# Shaping a nanobody around a tryptophan on a UspA domain protein

A tryptophan on one helix is the landmark of this site, with charged residues on either side. The target is a UspA domain-containing protein from unclassified Alphaproteobacteria, and the binder is a nanobody, numbered sequentially along its chain. Every structure and binding outcome here is predicted, with nothing measured.

Target: MTGDVNFPLFMVCIDSQQHESAAISYACQHALASGGRIGLFQTMELDEFQNWATVEDKMKQELREAGEKELWHIAGHIKETYNLIPEFYIEEGMPLDALIRLSAQENLFEIIVSCEKSDLPDYMDVKKVRKLLAPIVFTPEKTI

Starting nanobody: EVQLVESGGGLVQAGGSLRLSCVASGIDISLHANAWYRQPPGNERDWVATILDNLKDYADSVKGRFTVSRDNAKNTLYLQMNSLEPEDTATYYCWDYSSEIWGQGTLVTVSS

The predicted pose of the binder on its target:
């Protein structure tokens, strides 16, 4: 029953498997309790190319495939632990810009960001956060 | 010991079909994401397809021609390859994301 696009989407912003444990656990437990869905969110590393519009299609495909490899690894662990199958969101551009777009287009219930993320400041630009159409949740260090 | 063993490769004419199998032992693949990769002669290993439960994804070059599937009772991953082209010539490998192991590969040769 989970996975229907009409159900609430809990979006986990992925950095590394180790740093997203608490964020993944939070999102999965809440998705299970509500009958919701899990999304794994990642941005492509545009800064390497200065301008996404000039990146060759082959290079874009290679970046997307690299991001998907990490997400498939995480998805396997989510399936094993929670019996949930996440949806993948590999987006271009800065994270909050992408999340603003996604919050307008999806039944996005919550955005979950670990406080341990190496790029945490990219998720804390107050001017952009105010434009989100879904709450953003910052999970503390894994203590469990 | 965890092992992945590919089979079903061979020589086929362009336009033909093959089904590859990857039998797993030492793990339960139904709990993992699994993938097919291929290595054309003299080239790097390229991603082909991934499956996790009912979720499947494919490289653009094989969409519509290849289908990945699993038989969980047999602990076996499959790749159905239709409308084969000479560019599909490669050694095909299966991969398990959780255990991070490769099979030994099975050679597919597509002749004109």
């Amino acid at each position: 029953m989970t996975g229907d696009v009409n159900f609430p989407l809990f979006m986990v912003c992925i950095d590394s498997q180790q740093h997203e444990s608490a964020a993944i656990s939070y999102a999965c437990q809440h998705a299970l309790a509500s009958g919701g869905r899990i999304g794994l969110f990642q941005t492509m590393e545009l800064d390497e190319f200065q301008n996404w519009a000039t990146v060759e299609d082959k290079m874009k495909q290679e970046l997307r495939e690299a991001g998907e490899k990490e997400l498939w690894h995480i998805a396997g662990h989510i399936k094993e632990t929670y019996n949930l199958i996440p949806e993948f969101y590999i987006e271009e551009g800065m994270p909050l810009d992408a999340l603003i777009r996604l919050s307008a287009q999806e039944n996005l219930f919550e955005i979950i960001v670990s406080c341990e993320k190496s790029d945490l400041p990219d998720y804390m630009d107050v001017k952009k956060v105010r434009k989100l159409l879904a709450p953003i949740v910052f999970t503390p260090e894994k203590t469990i | 010991e965890v092992q992945l063993v590919e089979s079903g490769g061979g020589l086929v004419q362009a336009g033909g079909s093959l089904r590859l199998s990857c039998v797993a032992s030492g793990i339960d693949i139904s709990l993992h994401a699994n993938a097919w990769y291929r290595q054309p002669p003299g080239n790097e290993r390229d991603w082909v397809a991934t499956i996790l439960d009912n979720l499947k994804d494919y490289a653009d070059s094989v969409k519509g021609r290849f289908t990945v599937s699993r038989d969980n009772a047999k602990n076996t991953l499959y790749l159905q390859m239709n409308s084969l082209e000479p560019e599909d010539t490669a050694t095909y490998y299966c991969w398990d994301y959780s255990s991070e192991i490769w099979g030994q590969g099975t050679l597919v040769t597509v002749s004109s």

Changes always refer to nanobody residues. The starting design is the first running best.

## 1. Asp53 to Ala, Tyr97 to His

Asp53 in CDR2 forms a salt bridge with target Lys79 and touches Ile85, while Tyr97 in CDR3 lies against target Lys69, Trp72 and His73. If tested, this mutant should come out behind the running best. No reliable pose emerges, and either the lost charge or the smaller ring could be responsible.

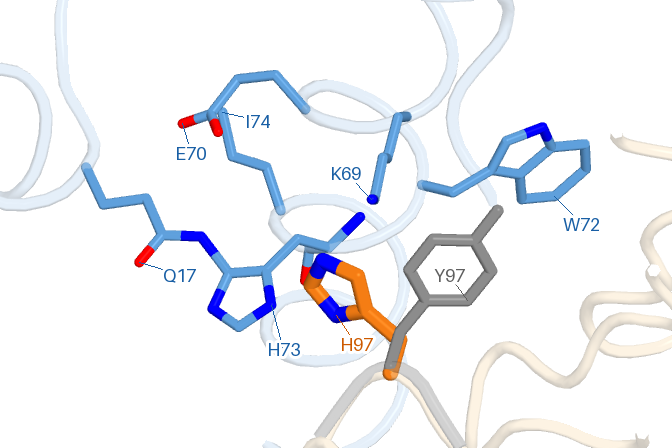
Tyr97 to His, overlaid on the earlier pose near Lys69, Trp72 and His73, with the old side chain gray, the new one orange and the target blue. Dashes in these pictures mark polar contacts in a single prediction; some don't hold up in repeat predictions, and the text doesn't count them.

## 2. Leu52 to Ile

Leu52 in CDR2 rests on target Trp72, Ala75 and Lys79. Assessed computationally, the Ile mutant underperforms the running best and has no dependable placement. The two side chains are isomers, so shape probably matters here beyond hydrophobicity.

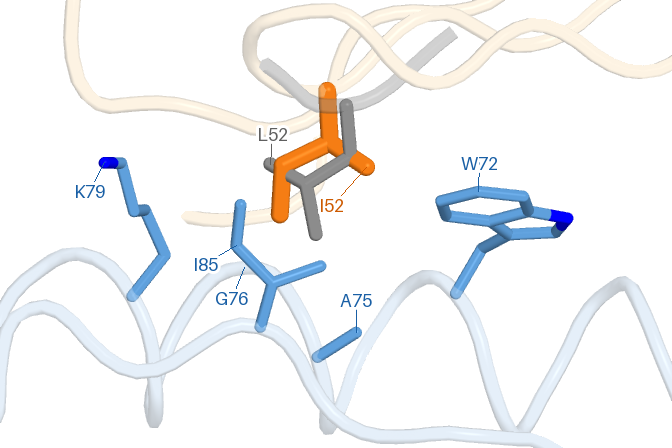
Leu52 to Ile beside target Trp72, Ala75 and Lys79.

## 3. Leu31 to Asn, Thr50 to Leu

Leu31 in CDR1 grazes target Gly76, Lys79 and Glu80, and Thr50 in CDR2 sits against Trp72. In this model, the pair appears to leave the binder worse at binding. Its position is uncertain, and the two effects cannot be separated.

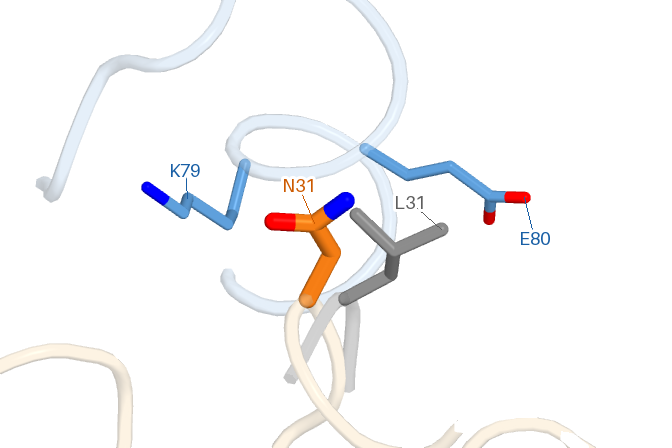
Leu31 to Asn, overlaid on the earlier pose near target Lys79 and Glu80.

## 4. Leu31 to Met, Leu52 to Val

Leu31 brushes the helix around target Glu80, while Leu52 presses on Trp72, Ala75 and Lys79. If tested, the mutant should trail the running best. It finds no convincing pose. Val branches next to the backbone as Ile does, which makes it a suspect, though Met31 may contribute.

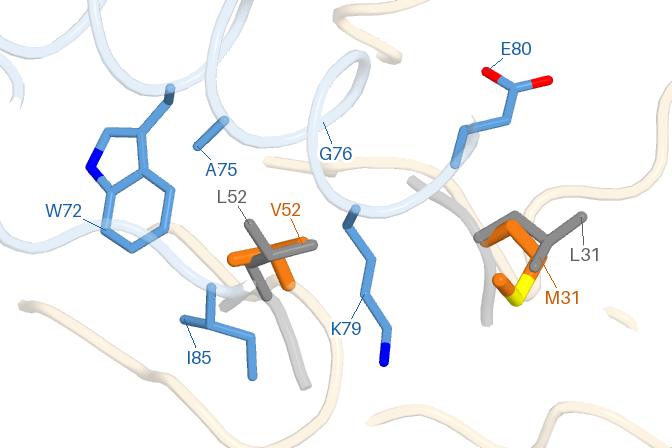
Leu52 to Val and Leu31 to Met near target Trp72, Ala75, Lys79 and Glu80.

## 5. Tyr97 to Ala

Tyr97 covers target Lys69, Trp72 and His73, and its backbone hydrogen-bonds to His73. The Ala mutant is predicted to underperform the running best, with no trustworthy pose. A methyl group presumably cannot replace the ring's broad contact.

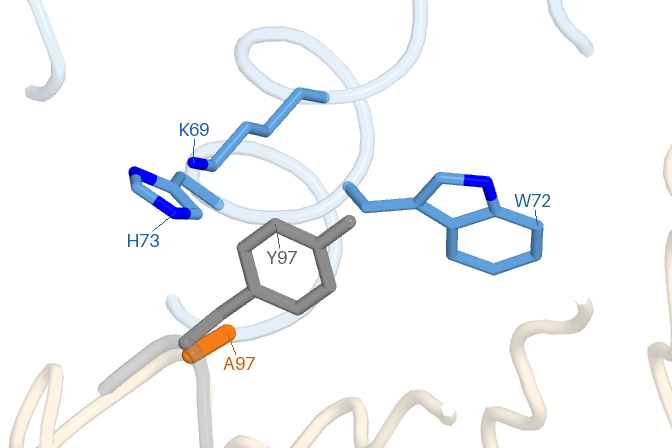
Tyr97 to Ala beside target Lys69, Trp72 and His73.

## 6. Leu55 to Met, Asp57 to Arg

In CDR2, Leu55 touches target Trp72 and Ile85, and Asp57 sits near the like-charged Glu68. In this model, the pair appears to improve binding, and it becomes the running best. Met55 keeps both contacts, and Arg57 now lies against Trp72. Relieving repulsion and covering more of the indole ring are plausible reasons, but neither change is tried alone.

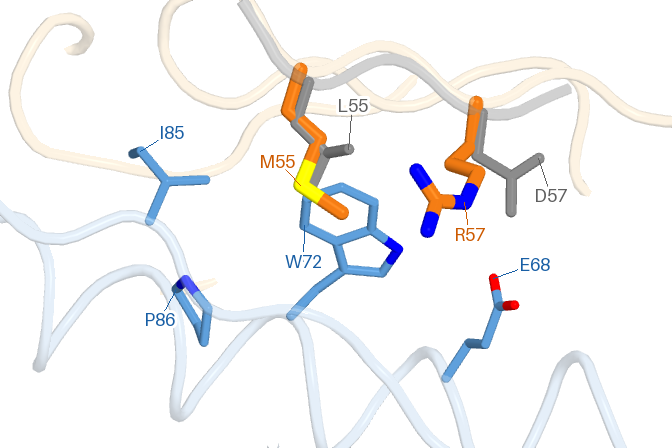
Leu55 to Met and Asp57 to Arg near target Glu68, Trp72 and Ile85.

## 7. Leu31 to Asn

Leu31 only skims target Gly76, Lys79 and Glu80. If tested, Asn should come out ahead of the running best, so it is kept. Asn31 settles against Lys79, and the binder's Ser98 gains a hydrogen bond to Glu80. A polar amide probably suits this charged patch. That casts suspicion on Thr50 to Leu in mutant 3, although the background differs.

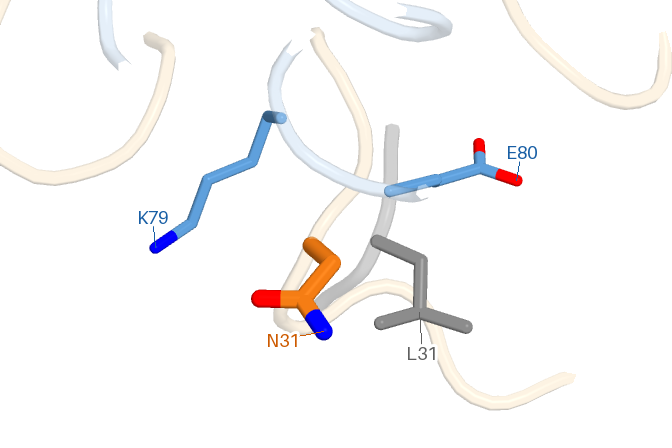
Leu31 to Asn beside target Lys79 and Glu80.

## 8. Ser98 to Asn

Ser98 in CDR3 hydrogen-bonds to target Glu80. Assessed computationally, the Asn mutant outperforms the running best and replaces it. Asn98 keeps that bond, nestles against Gly76 and hydrogen-bonds to its backbone. The binder's His32 and Glu100 also gain hydrogen bonds, to Glu80 and His73 respectively. The longer amide likely reaches backbone that glycine leaves accessible.

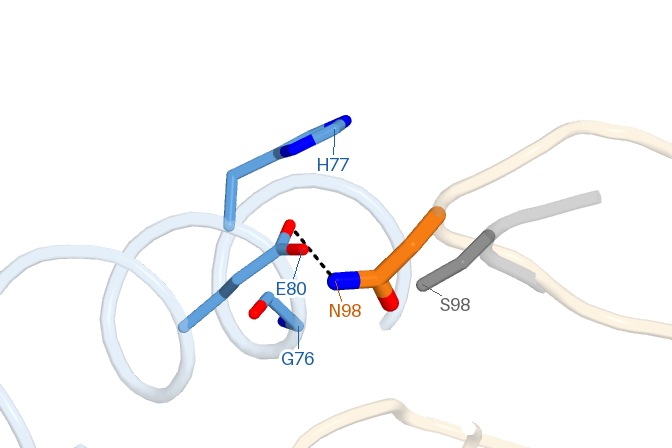
Ser98 to Asn beside target Gly76, His77 and Glu80.

## 9. Asn31 to Ser, Asp53 to Tyr

Asn31 touches target Lys79. Asp53 now rests on Lys79 and Ile85 without its original salt bridge. In this model, the pair appears to make binding far worse, leaving no credible pose. Tyr may crowd the site or Ser may be too short; neither is isolated.

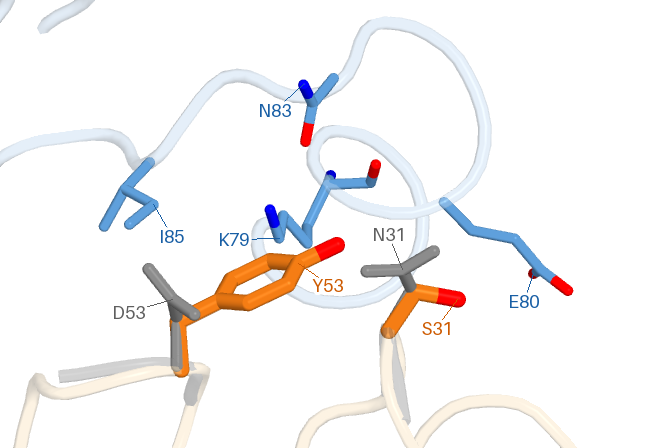
Asp53 to Tyr and Asn31 to Ser, overlaid on the earlier pose near target Lys79, Glu80 and Ile85.

## 10. Asn54 to Thr

Asn54 in CDR2 hardly reaches target Ile85. If tested, Thr should come out about level with the running best, which stays. Its contact is equally faint, suggesting a peripheral position.

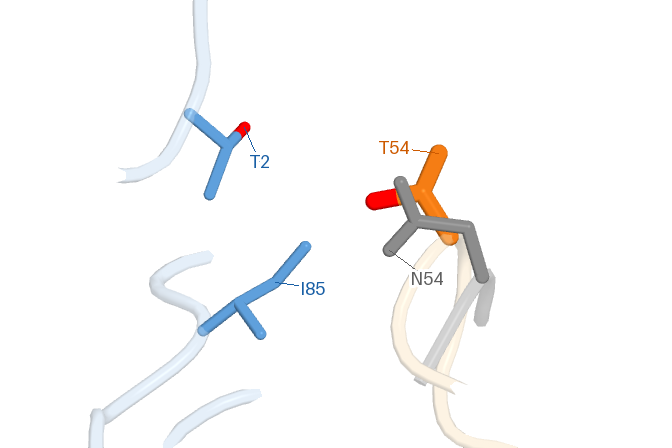
Asn54 to Thr near target Thr2 and Ile85.

## 11. Met55 to Lys

Met55 by now lies across target Trp72, Ile85 and Phe88. The Lys mutant is predicted to perform much like the running best and is not adopted. It keeps all three contacts, probably through its hydrocarbon stem. The binder's framework Asp60 also comes near the like-charged target Glu65.

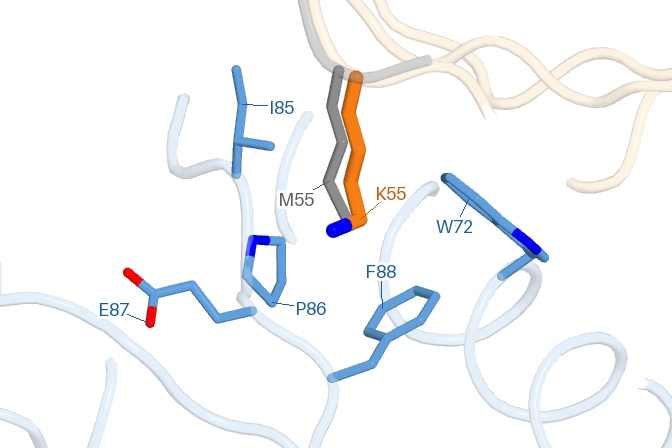
Met55 to Lys beside target Trp72, Ile85 and Phe88.

## 12. Leu52 to Asn, Tyr97 to Gln

Both original residues contact target Trp72, with Leu52 extending to Ala75 and Lys79, and Tyr97 to Lys69 and His73. In this model, the pair appears to weaken binding greatly, and the pose becomes unreliable. Polar amides are probably poor substitutes for this packing, though each one's share is unknown.

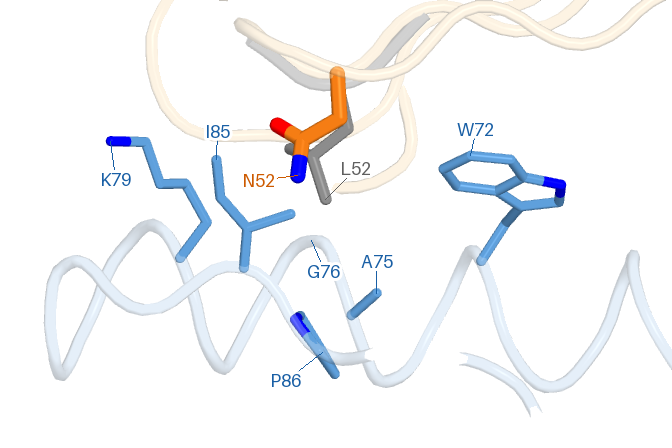
Leu52 to Asn, overlaid on the earlier pose near target Trp72, Ala75 and Lys79.

## 13. Ser30 to Ile, Met55 to Lys

Ser30 in CDR1 has no consistent target contact, while Met55 touches Trp72, Ile85 and Phe88. If tested, the mutant should roughly tie the running best, so neither change is kept. Lys55 behaves as before, and Asp60 again approaches target Glu65. Ile30 finds no lasting partner and seems to add nothing.

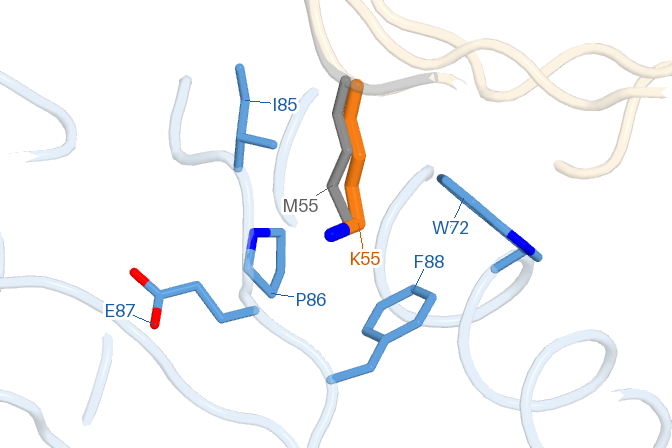
Met55 to Lys with target Trp72, Ile85 and Phe88.

## 14. His32 to Phe

His32 in CDR1 hydrogen-bonds to target Glu80. Assessed computationally, the Phe mutant falls far short of the running best. Phe32 lies against Gly76 and Glu80 but cannot make that bond, and the binder's Asn98 loses its contacts with both residues. The larger, nonpolar ring probably disrupts the whole polar network.

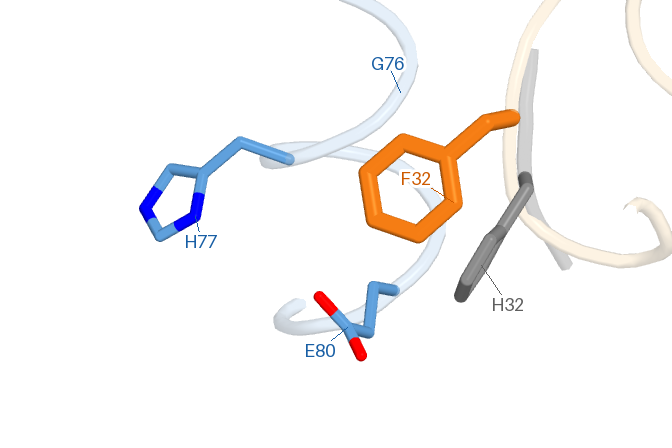
His32 to Phe beside target Gly76, His77 and Glu80.

## 15. Tyr97 to Phe

Tyr97 leans on target Lys69, Trp72 and His73. In this model, Phe appears to leave binding no better or worse, so Tyr stays. The packing and the backbone hydrogen bond to His73 both persist, suggesting that the ring matters and the hydroxyl is dispensable.

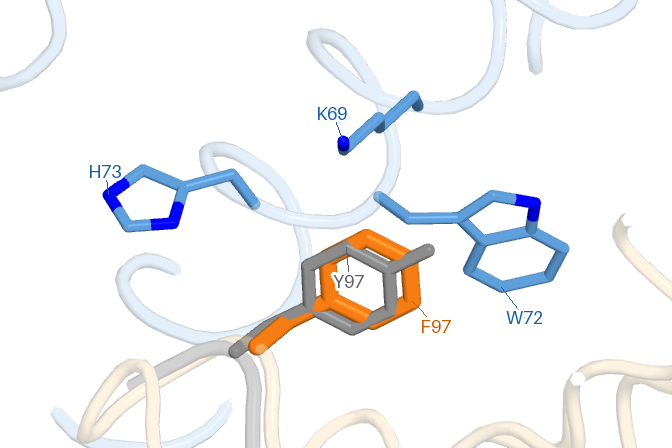
Tyr97 to Phe beside target Lys69, Trp72 and His73.

## What this target wants

The overall best is mutant 8, which carries Asn31, Met55, Arg57 and Asn98. It is predicted to bind far better than the start, with a confidently modelled interface.

Final nanobody: EVQLVESGGGLVQAGGSLRLSCVASGIDISNHANAWYRQPPGNERDWVATILDNMKRYADSVKGRFTVSRDNAKNTLYLQMNSLEPEDTATYYCWDYNSEIWGQGTLVTVSS

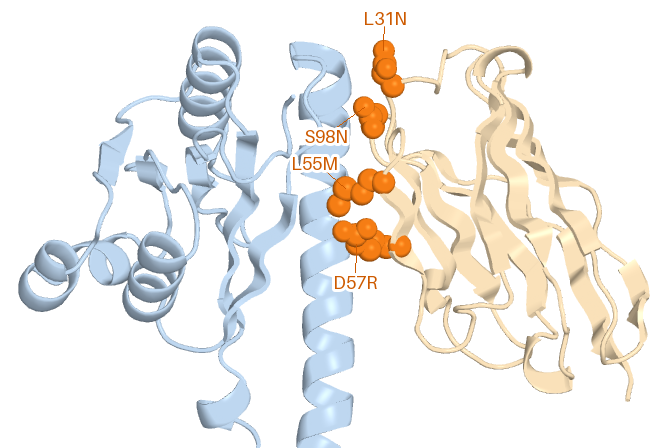
The final complex, with the target pale blue, the binder pale orange and changed side chains as orange spheres.

The predictions favor surrounding target Trp72 with Leu at binder position 52, Tyr or Phe at 97, and a long, flexible Met or Lys at 55. Arg57, introduced together with Met55, adds to that cover and removes an acid near target Glu68.

Around target Gly76, Lys79 and Glu80, they favor polar partners: Asn31, His32 and Asn98. Binder positions 30 and 54 look tolerant but offer no gain with the changes tried.

Avoid reshaping Leu52, stripping the ring from position 97 or putting Phe at 32. Thr50 and Asp53 are safest left alone, although the evidence against changing them comes only from double mutants.